Student: The target is a bacterial adenosylcobinamide kinase, with this sequence: MQLFIGGAWSGKRRAVTERFASPHWHSAYQGHALAEWPVAAASARCLVLEGWERWIAARLAGEADDDKLRQALSRELDTLNAWEAGQGREVVLIMLEMGRGIVPLSPEKRRLRDLNGWLAQDAAARCERVWYVRHGLYRSLKSPRE

The starting design is a 64-residue minibinder: SPEVTREDLYELFDELGSEVELFEEEEIKEYIRKYAKRKKYKGSVNRLIEVFLEILEDVKNGRD

Folding the sequences together gives this model.
């Protein structure tokens, strides 16, 4: 899997479209639930999942145990990785970088920031390539060993 | 005098952070007014605010 991570308005979608031809988007911003990604995968070779912070936010009220939420998200990452192991398949993750801002956060916003940070760490550990996106540019943070 | 530039917008998004979409609109406006004073911004501060909030709406809707 490949991960593109960056702040708000950093150019993450553009970076993906420059590197992947005709990706199939599964986006929380378009109202798609995380669990629905297998429907998108049925017709896709390159699957892009974005809006993970929205999928986390949708779960906060229904689950007070952050470890259970983190584990559930990690299981989805493992299932996506297993799907990618199929021939001619690619999974691309787009994640929002949080925690760089200087304005204090409420307790609920801190839960979201912390879970999003753990998700980004758990995704980066599973991805063979990680790209940091900033100011419309991107650079490699992790690549396969040659 | 300079117009609203992409560099000003990048800097504002960096300083406010990705949590900016969770802030109240008036909090964002107040920050941008302070930014404009600190940078001695020569353009229209109201126009800078307007452009930033338009982009933030696109970000919130996945159109950036």
């Amino acid at each position: 899997m490949q991960l593109f991570i960056g702040g708000a308005w950093s150019g993450k979608r553009r970076a993906v479209t420059e590197r992947f031809a005709s990706p199939h988007w599964h986006s929380a911003y378009q109202g798609h639930a995380l669990a629905e990604w297998p429907v998108a995968a049925a017709s896709a070779r390159c699957l892009v999942l974005e809006g993970w912070e929205r999928w986390i936010a949708a779960r906060l009220a229904g689950e007070a145990d952050d470890d259970k939420l983190r584990q559930a998200l990690s299981r989805e990452l493992d299932t996506l990785n297993a799907w990618e192991a199929g021939q001619g398949r690619e999974v691309v993750l787009i994640m929002l970088e949080m925690g760089r801002g200087i304005v204090p956060l409420s307790p609920e916003k801190r839960r979201l920031r912390d879970l999003n940070g753990w998700l980004a760490q758990d995704a980066a550990a599973r991805c063979e390539r990680v790209w940091y996106v900033r100011h419309g540019l991107y650079r490699s943070l992790k690549s396969p060993r040659e | 005098s300079p117009e609203v530039t992409r560099e000003d917008l990048y800097e504002l998004f960096d300083e406010l952070g990705s949590e900016v979409e969770l802030f109240e609109e008036e909090e964002i406006k107040e920050y941008i007014r302070k930014y404009a004073k600190r940078k001695k911004y020569k353009g229209s501060v109201n126009r800078l605010i307007e452009v930033f909030l338009e982009i933030l709406e696109d970000v919130k809707n996945g159109r950036d």

Where do they meet?

Tutor: The site includes the target's Ala8 and Trp9, its stretch from Leu96 to Pro104, His135, and basic residues such as Arg13, Lys109 and Arg134. Binder helices 1 and 4 flank Trp9, while helix 2 lies by the target's Met98. Every structure and outcome here is predicted by computation, with no binding measured.

Student: What does Leu9Ala + Val59Glu do to the binder?

Tutor: Predicted binding is far weaker. Both original side chains pack against the target's Trp9, and the mutant has no reliable pose. Shrinking one and charging the other probably spoils the greasy surroundings of that ring. The starting design stays.

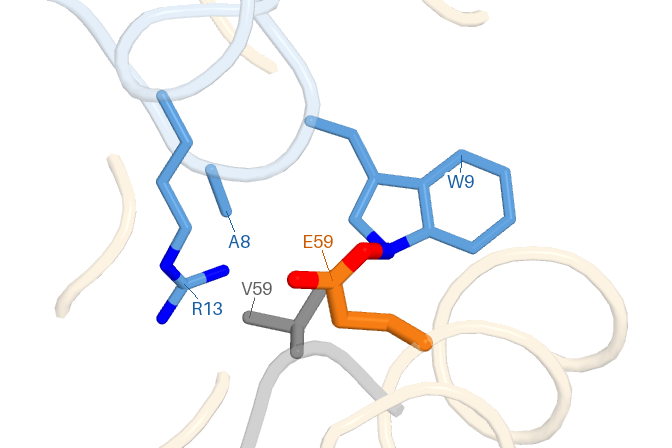
Val59Glu near the target's Ala8, Trp9 and Arg13, with the old side chain gray, the new one orange and target residues blue. The close-ups each come from a single predicted structure, whose polar contacts are dashed; the text counts only contacts that most of the models share.

Student: And Ile55Thr + Asn61Gln?

Tutor: The calculation favors it, making it the best design so far. In helix 4, the smaller Thr55 still rests against the target's Trp9. Asn61 only grazes the target's Tyr29, whereas Gln61 makes a hydrogen bond involving backbone with the target's Gln30. That bond may help, but the mutations cannot be credited separately.

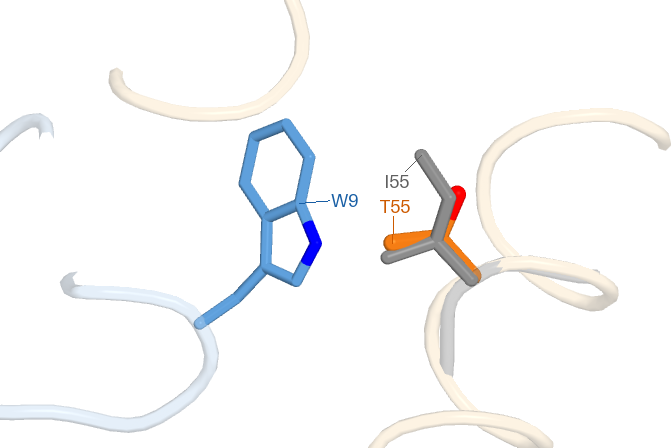
Ile55Thr beside the target's Trp9.

Student: What about Tyr10Gln + Glu19Arg?

Tutor: It is strongly disfavored, with no dependable pose. Tyr10 normally lies against the target's Trp9 and His135, while Glu19 hydrogen-bonds to the backbone of the target's Gly99. Arginine could sit badly in such a basic neighborhood, though the missing ring could matter just as much.

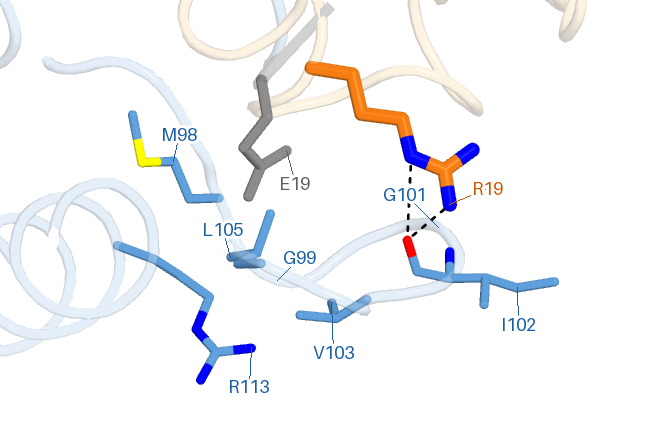
Glu19Arg near the target's Met98, Gly99, Gly101 and Arg113.

Student: And Tyr10Glu by itself?

Tutor: Predicted binding is much weaker. Glu10 still touches the target's Trp9 and His135 and hydrogen-bonds to the histidine, though Tyr10's bond to its backbone is gone. This suggests that reaching the same neighbors is insufficient without a broad aromatic face to stack against them.

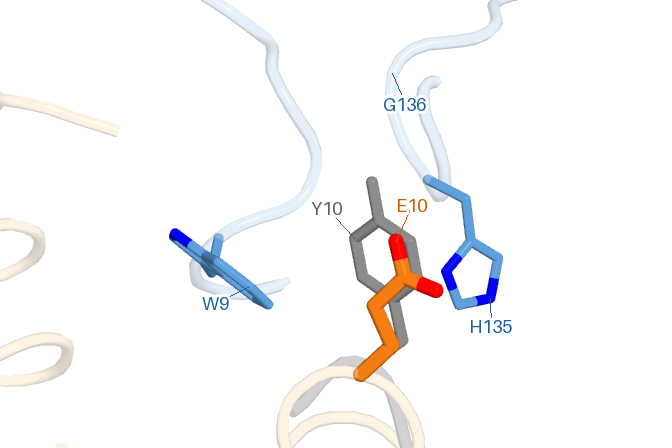
Tyr10Glu with the target's Trp9, His135 and Gly136.

Student: How does Arg6Ile + Glu19Gly fare?

Tutor: The calculation heavily disfavors it. Ile6 keeps Arg6's contact with the target's Trp9, but Gly19 gives up Glu19's packing on the target's Met98 and Leu105 and its hydrogen bond to Gly99. The pose shifts, rearranging hydrogen bonds around the binder's Ser18. Glycine may both remove an anchor and loosen helix 2.

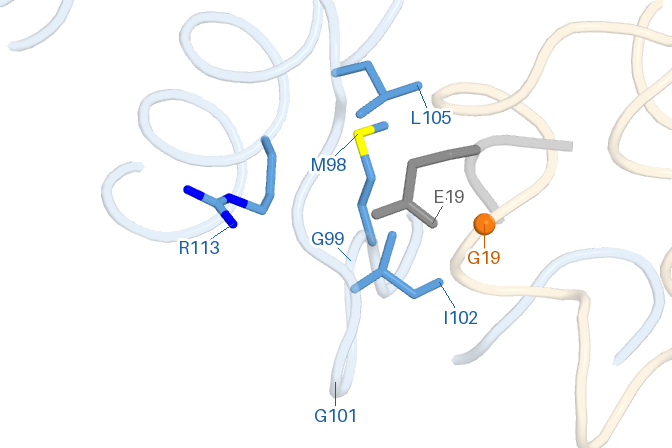
Glu19Gly near the target's Met98, Gly99 and Leu105.

Student: What happens with Tyr31Gln?

Tutor: Predicted binding is stronger, and this becomes the best design so far. Tyr31, in helix 3, packs against the target's Val103, while Gln31 merely brushes the target's Ile102. The binder's Leu22 also loses a hydrogen bond to the target's Lys109. These contacts don't explain the gain.

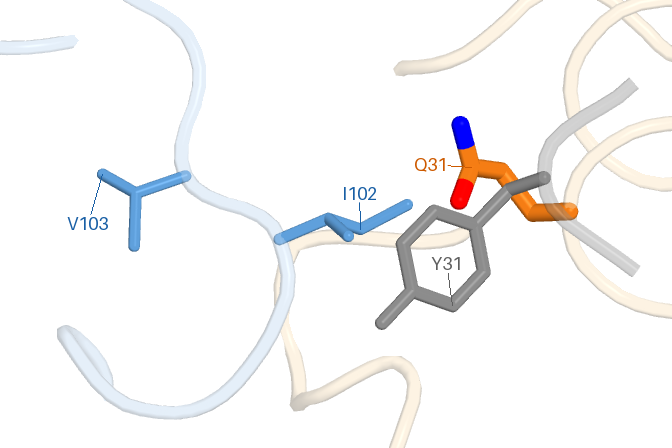
Tyr31Gln beside the target's Ile102 and Val103.

Student: And Glu15Asp + Glu21Leu?

Tutor: This pair is favored and carried forward. Glu21 forms a salt bridge with the target's Arg54 but also sits near its like-charged Glu53. Leu21 instead packs against the target's Ala8 and Leu96, plausibly trading mixed electrostatics for a nonpolar fit. Asp15 loses Glu15's faint contacts, and the binder's Glu19 gains contacts with the target's Gly101 and Arg113. Either mutation could contribute.

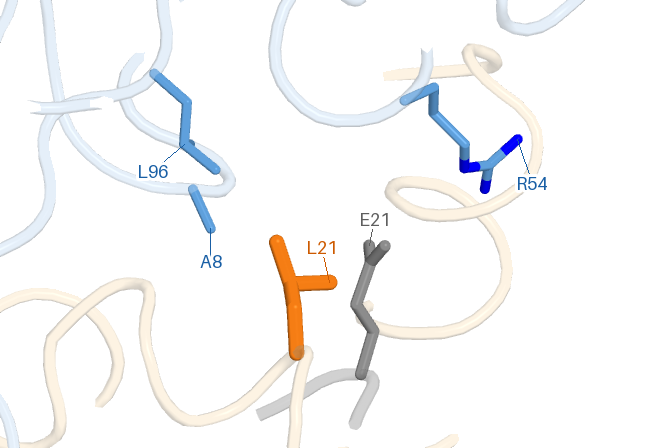
Glu21Leu among the target's Ala8, Arg54 and Leu96.

Student: What of Asp14Tyr + Ile28Thr?

Tutor: Predicted binding is stronger, so this is now the best design so far. Asp14, in helix 1, forms salt bridges with the target's Arg100 and Arg134. Tyr14 packs against both and makes a hydrogen bond involving backbone with Arg100. Aromatic rings can lie well against arginine's flat, charged end, which may explain the gain. Position 28 has no lasting target contact before or after, though an indirect effect remains possible.

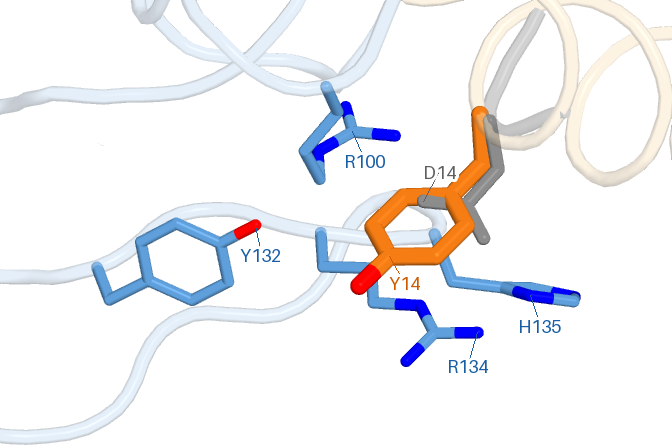
Asp14Tyr near the target's Arg100, Tyr132, Arg134 and His135.

Student: How about Leu22Arg + Glu24Leu?

Tutor: It is sharply disfavored, and no trustworthy pose emerges. Leu22, in helix 2, normally packs against the target's Met98 and Lys109, and Glu24, in the following loop, pairs with that lysine. Adding a positive charge while removing a negative one probably suits this basic patch poorly.

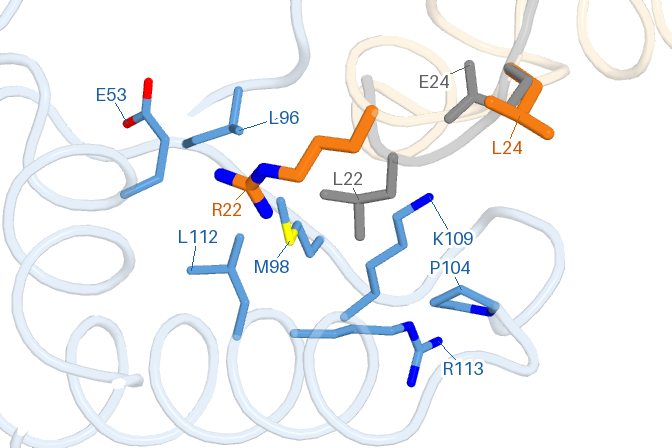
Leu22Arg + Glu24Leu laid onto the earlier design's pose, near the target's Met98, Lys109 and Arg113.

Student: And Leu22Asp + Phe23Arg?

Tutor: Predicted binding is far weaker. Asp22 still touches the target's Lys109 but loses Met98, and Arg23 abandons Phe23's packing against the target's Ile102 and Pro104. The binder's Glu19 loses packing too. Mutants with either charge at 22 fare badly, suggesting a need for a nonpolar side chain, although each carries another mutation.

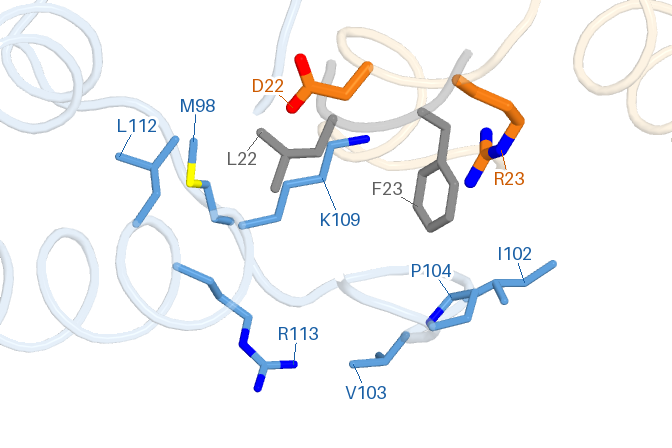
Leu22Asp + Phe23Arg near the target's Met98, Ile102, Pro104 and Lys109.

Student: What does Lys60Tyr do?

Tutor: The calculation disfavors it. Tyr60, in helix 4, keeps the hydrogen bond involving backbone with the target's Arg54. Elsewhere, the binder's Asp64 loses its salt bridge to the target's Arg13, and its Phe23 leaves the target's Pro104. The cost may therefore be indirect.

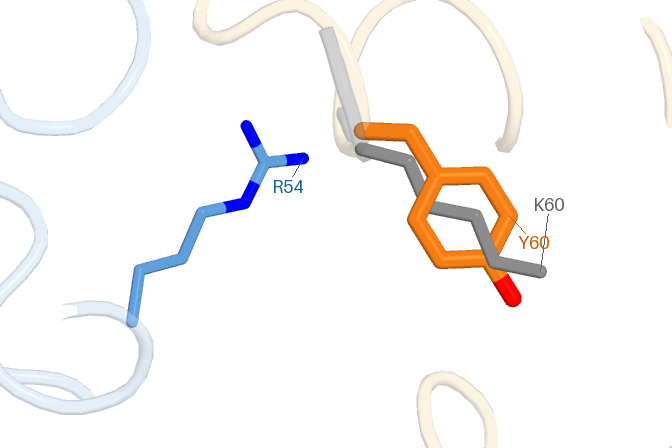
Lys60Tyr beside the target's Arg54.

Student: And Asp15Pro + Gln31Glu?

Tutor: Predicted binding is much weaker. The contacts say little about why: position 15 still barely reaches the target, and Glu31 packs against the target's Ile102 as Gln31 does in the best design so far. Proline may distort helix 1, or a charge may be unwelcome beside isoleucine.

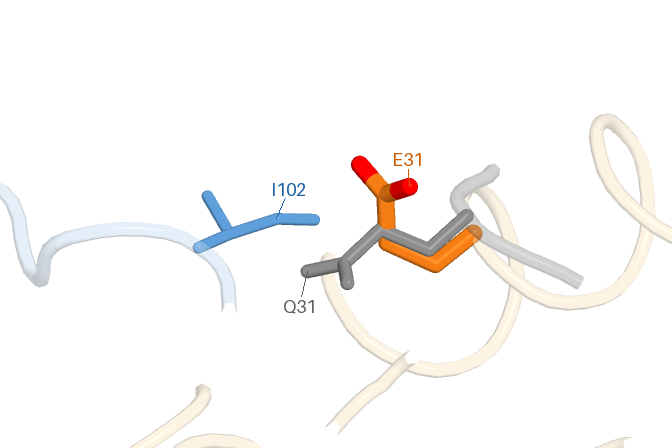
Gln31Glu beside the target's Ile102.

Student: What about Leu16Ala + Gly62Ser?

Tutor: It is strongly disfavored and has no reliable pose. Leu16 only skims the target's Gly101 and Ile102, and Gly62 its Arg13 and Tyr29, so direct contacts hardly account for this. Perhaps the leucine supports the binder's fold, or the final loop needs glycine's flexibility.

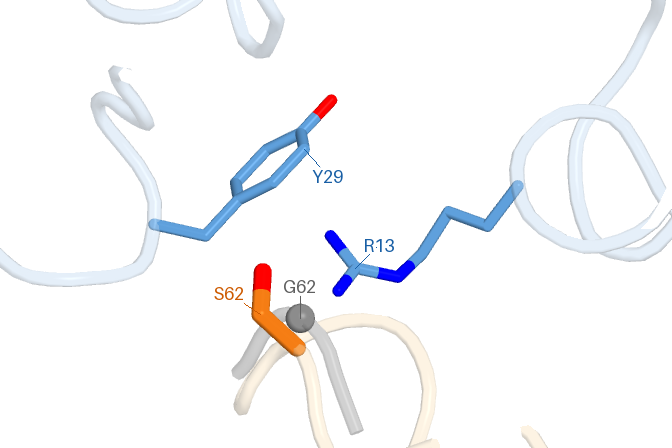
Gly62Ser near the target's Arg13 and Tyr29.

Student: How does Tyr10Ile + Asp64Asn turn out?

Tutor: Predicted binding is far weaker. Ile10 retains the target's Trp9 and His135 but misses Gly136, which Tyr10 reaches. At the binder's tail, Asn64 loses the salt bridge to the target's Arg13, though it still touches that residue and hydrogen-bonds with Trp9.

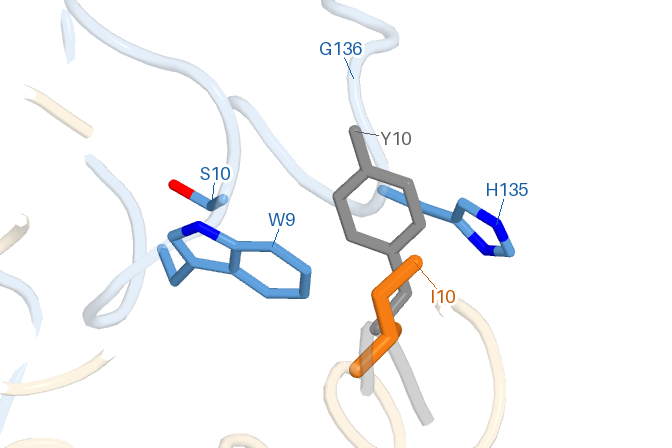
Tyr10Ile with the target's Trp9, Ser10, His135 and Gly136.

Student: And Asp64Asn alone?

Tutor: It is disfavored, though less severely than the pair. Asn64 stays against the target's Trp9, but a neutral amide cannot form the salt bridge to Arg13, which likely explains the cost. The pair's larger drop suggests that Tyr10Ile does harm of its own, so a merely greasy side chain seems no substitute for the ring.

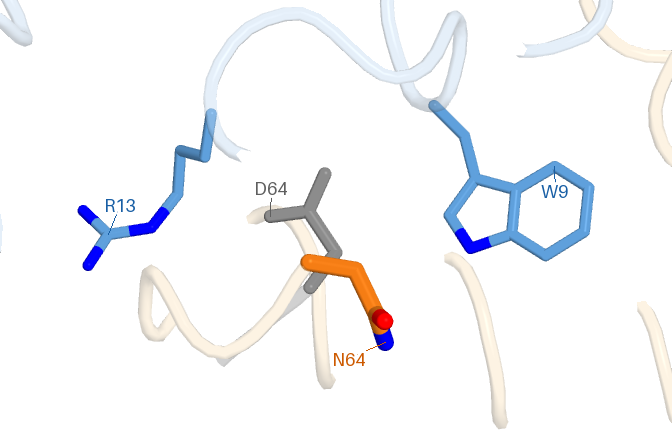
Asp64Asn near the target's Trp9 and Arg13.

Student: What does Leu9Ile + Glu19Asp give?

Tutor: Much weaker predicted binding. Ile9 still packs against the target's Trp9. Asp19 keeps the salt bridge to the target's Arg113 but loses Glu19's hydrogen bonds to the Gly99 and Gly101 backbone and its packing on Met98 and Ile102. Glutamate's reach seems to matter alongside its charge, although position 19 is never changed alone.

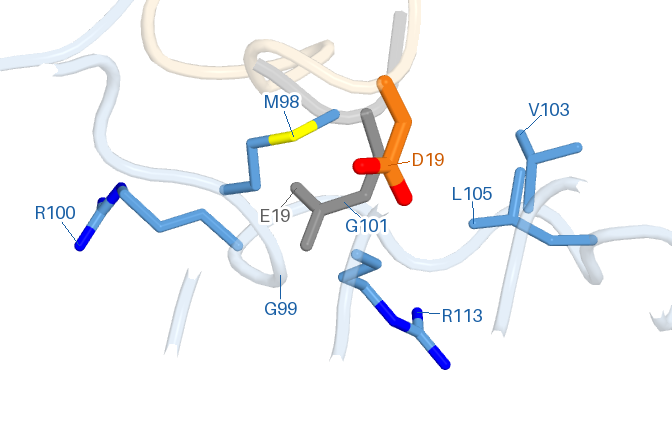
Glu19Asp near the target's Met98, Gly99, Gly101 and Arg113.

Student: Which design is best overall?

Tutor: The one carrying Asp14Tyr + Glu15Asp + Glu21Leu + Ile28Thr + Tyr31Gln + Ile55Thr + Asn61Gln. Its predicted binding is far stronger than the starting design's, and its interface is modelled with confidence. Its sequence is: SPEVTREDLYELFYDLGSEVLLFEEEETKEQIRKYAKRKKYKGSVNRLIEVFLETLEDVKQGRD

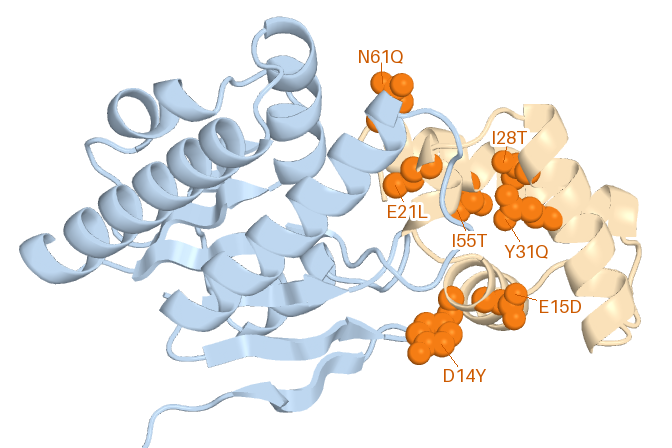
The final complex, with the target pale blue, the binder pale orange and side chains that differ from the start as orange spheres.

Student: So what does this target want from a binder?

Tutor: The predictions favor enclosing the target's Trp9 with the binder's Leu9, Tyr10, Phe13 and Val59, with threonine acceptable at 55. The aromatic ring at 10 has especially clear support. Along the target's Leu96 to Pro104 stretch, they favor glutamate at binder position 19 to reach the backbone, nonpolar side chains at 21, 22 and 23, and glutamine over tyrosine at 31. Among the target's basic residues, they favor Tyr14 against Arg100 and Arg134, Glu24 by Lys109, and Asp64 by Arg13.

They disfavor replacing Tyr10, neutralizing Asp64 and putting tyrosine at 60. With less certainty, since the mutations come in pairs, they also argue against shortening or reversing the charge of Glu19, charging positions 22, 23 or 59, putting proline at 15, and disturbing Leu16 or Gly62.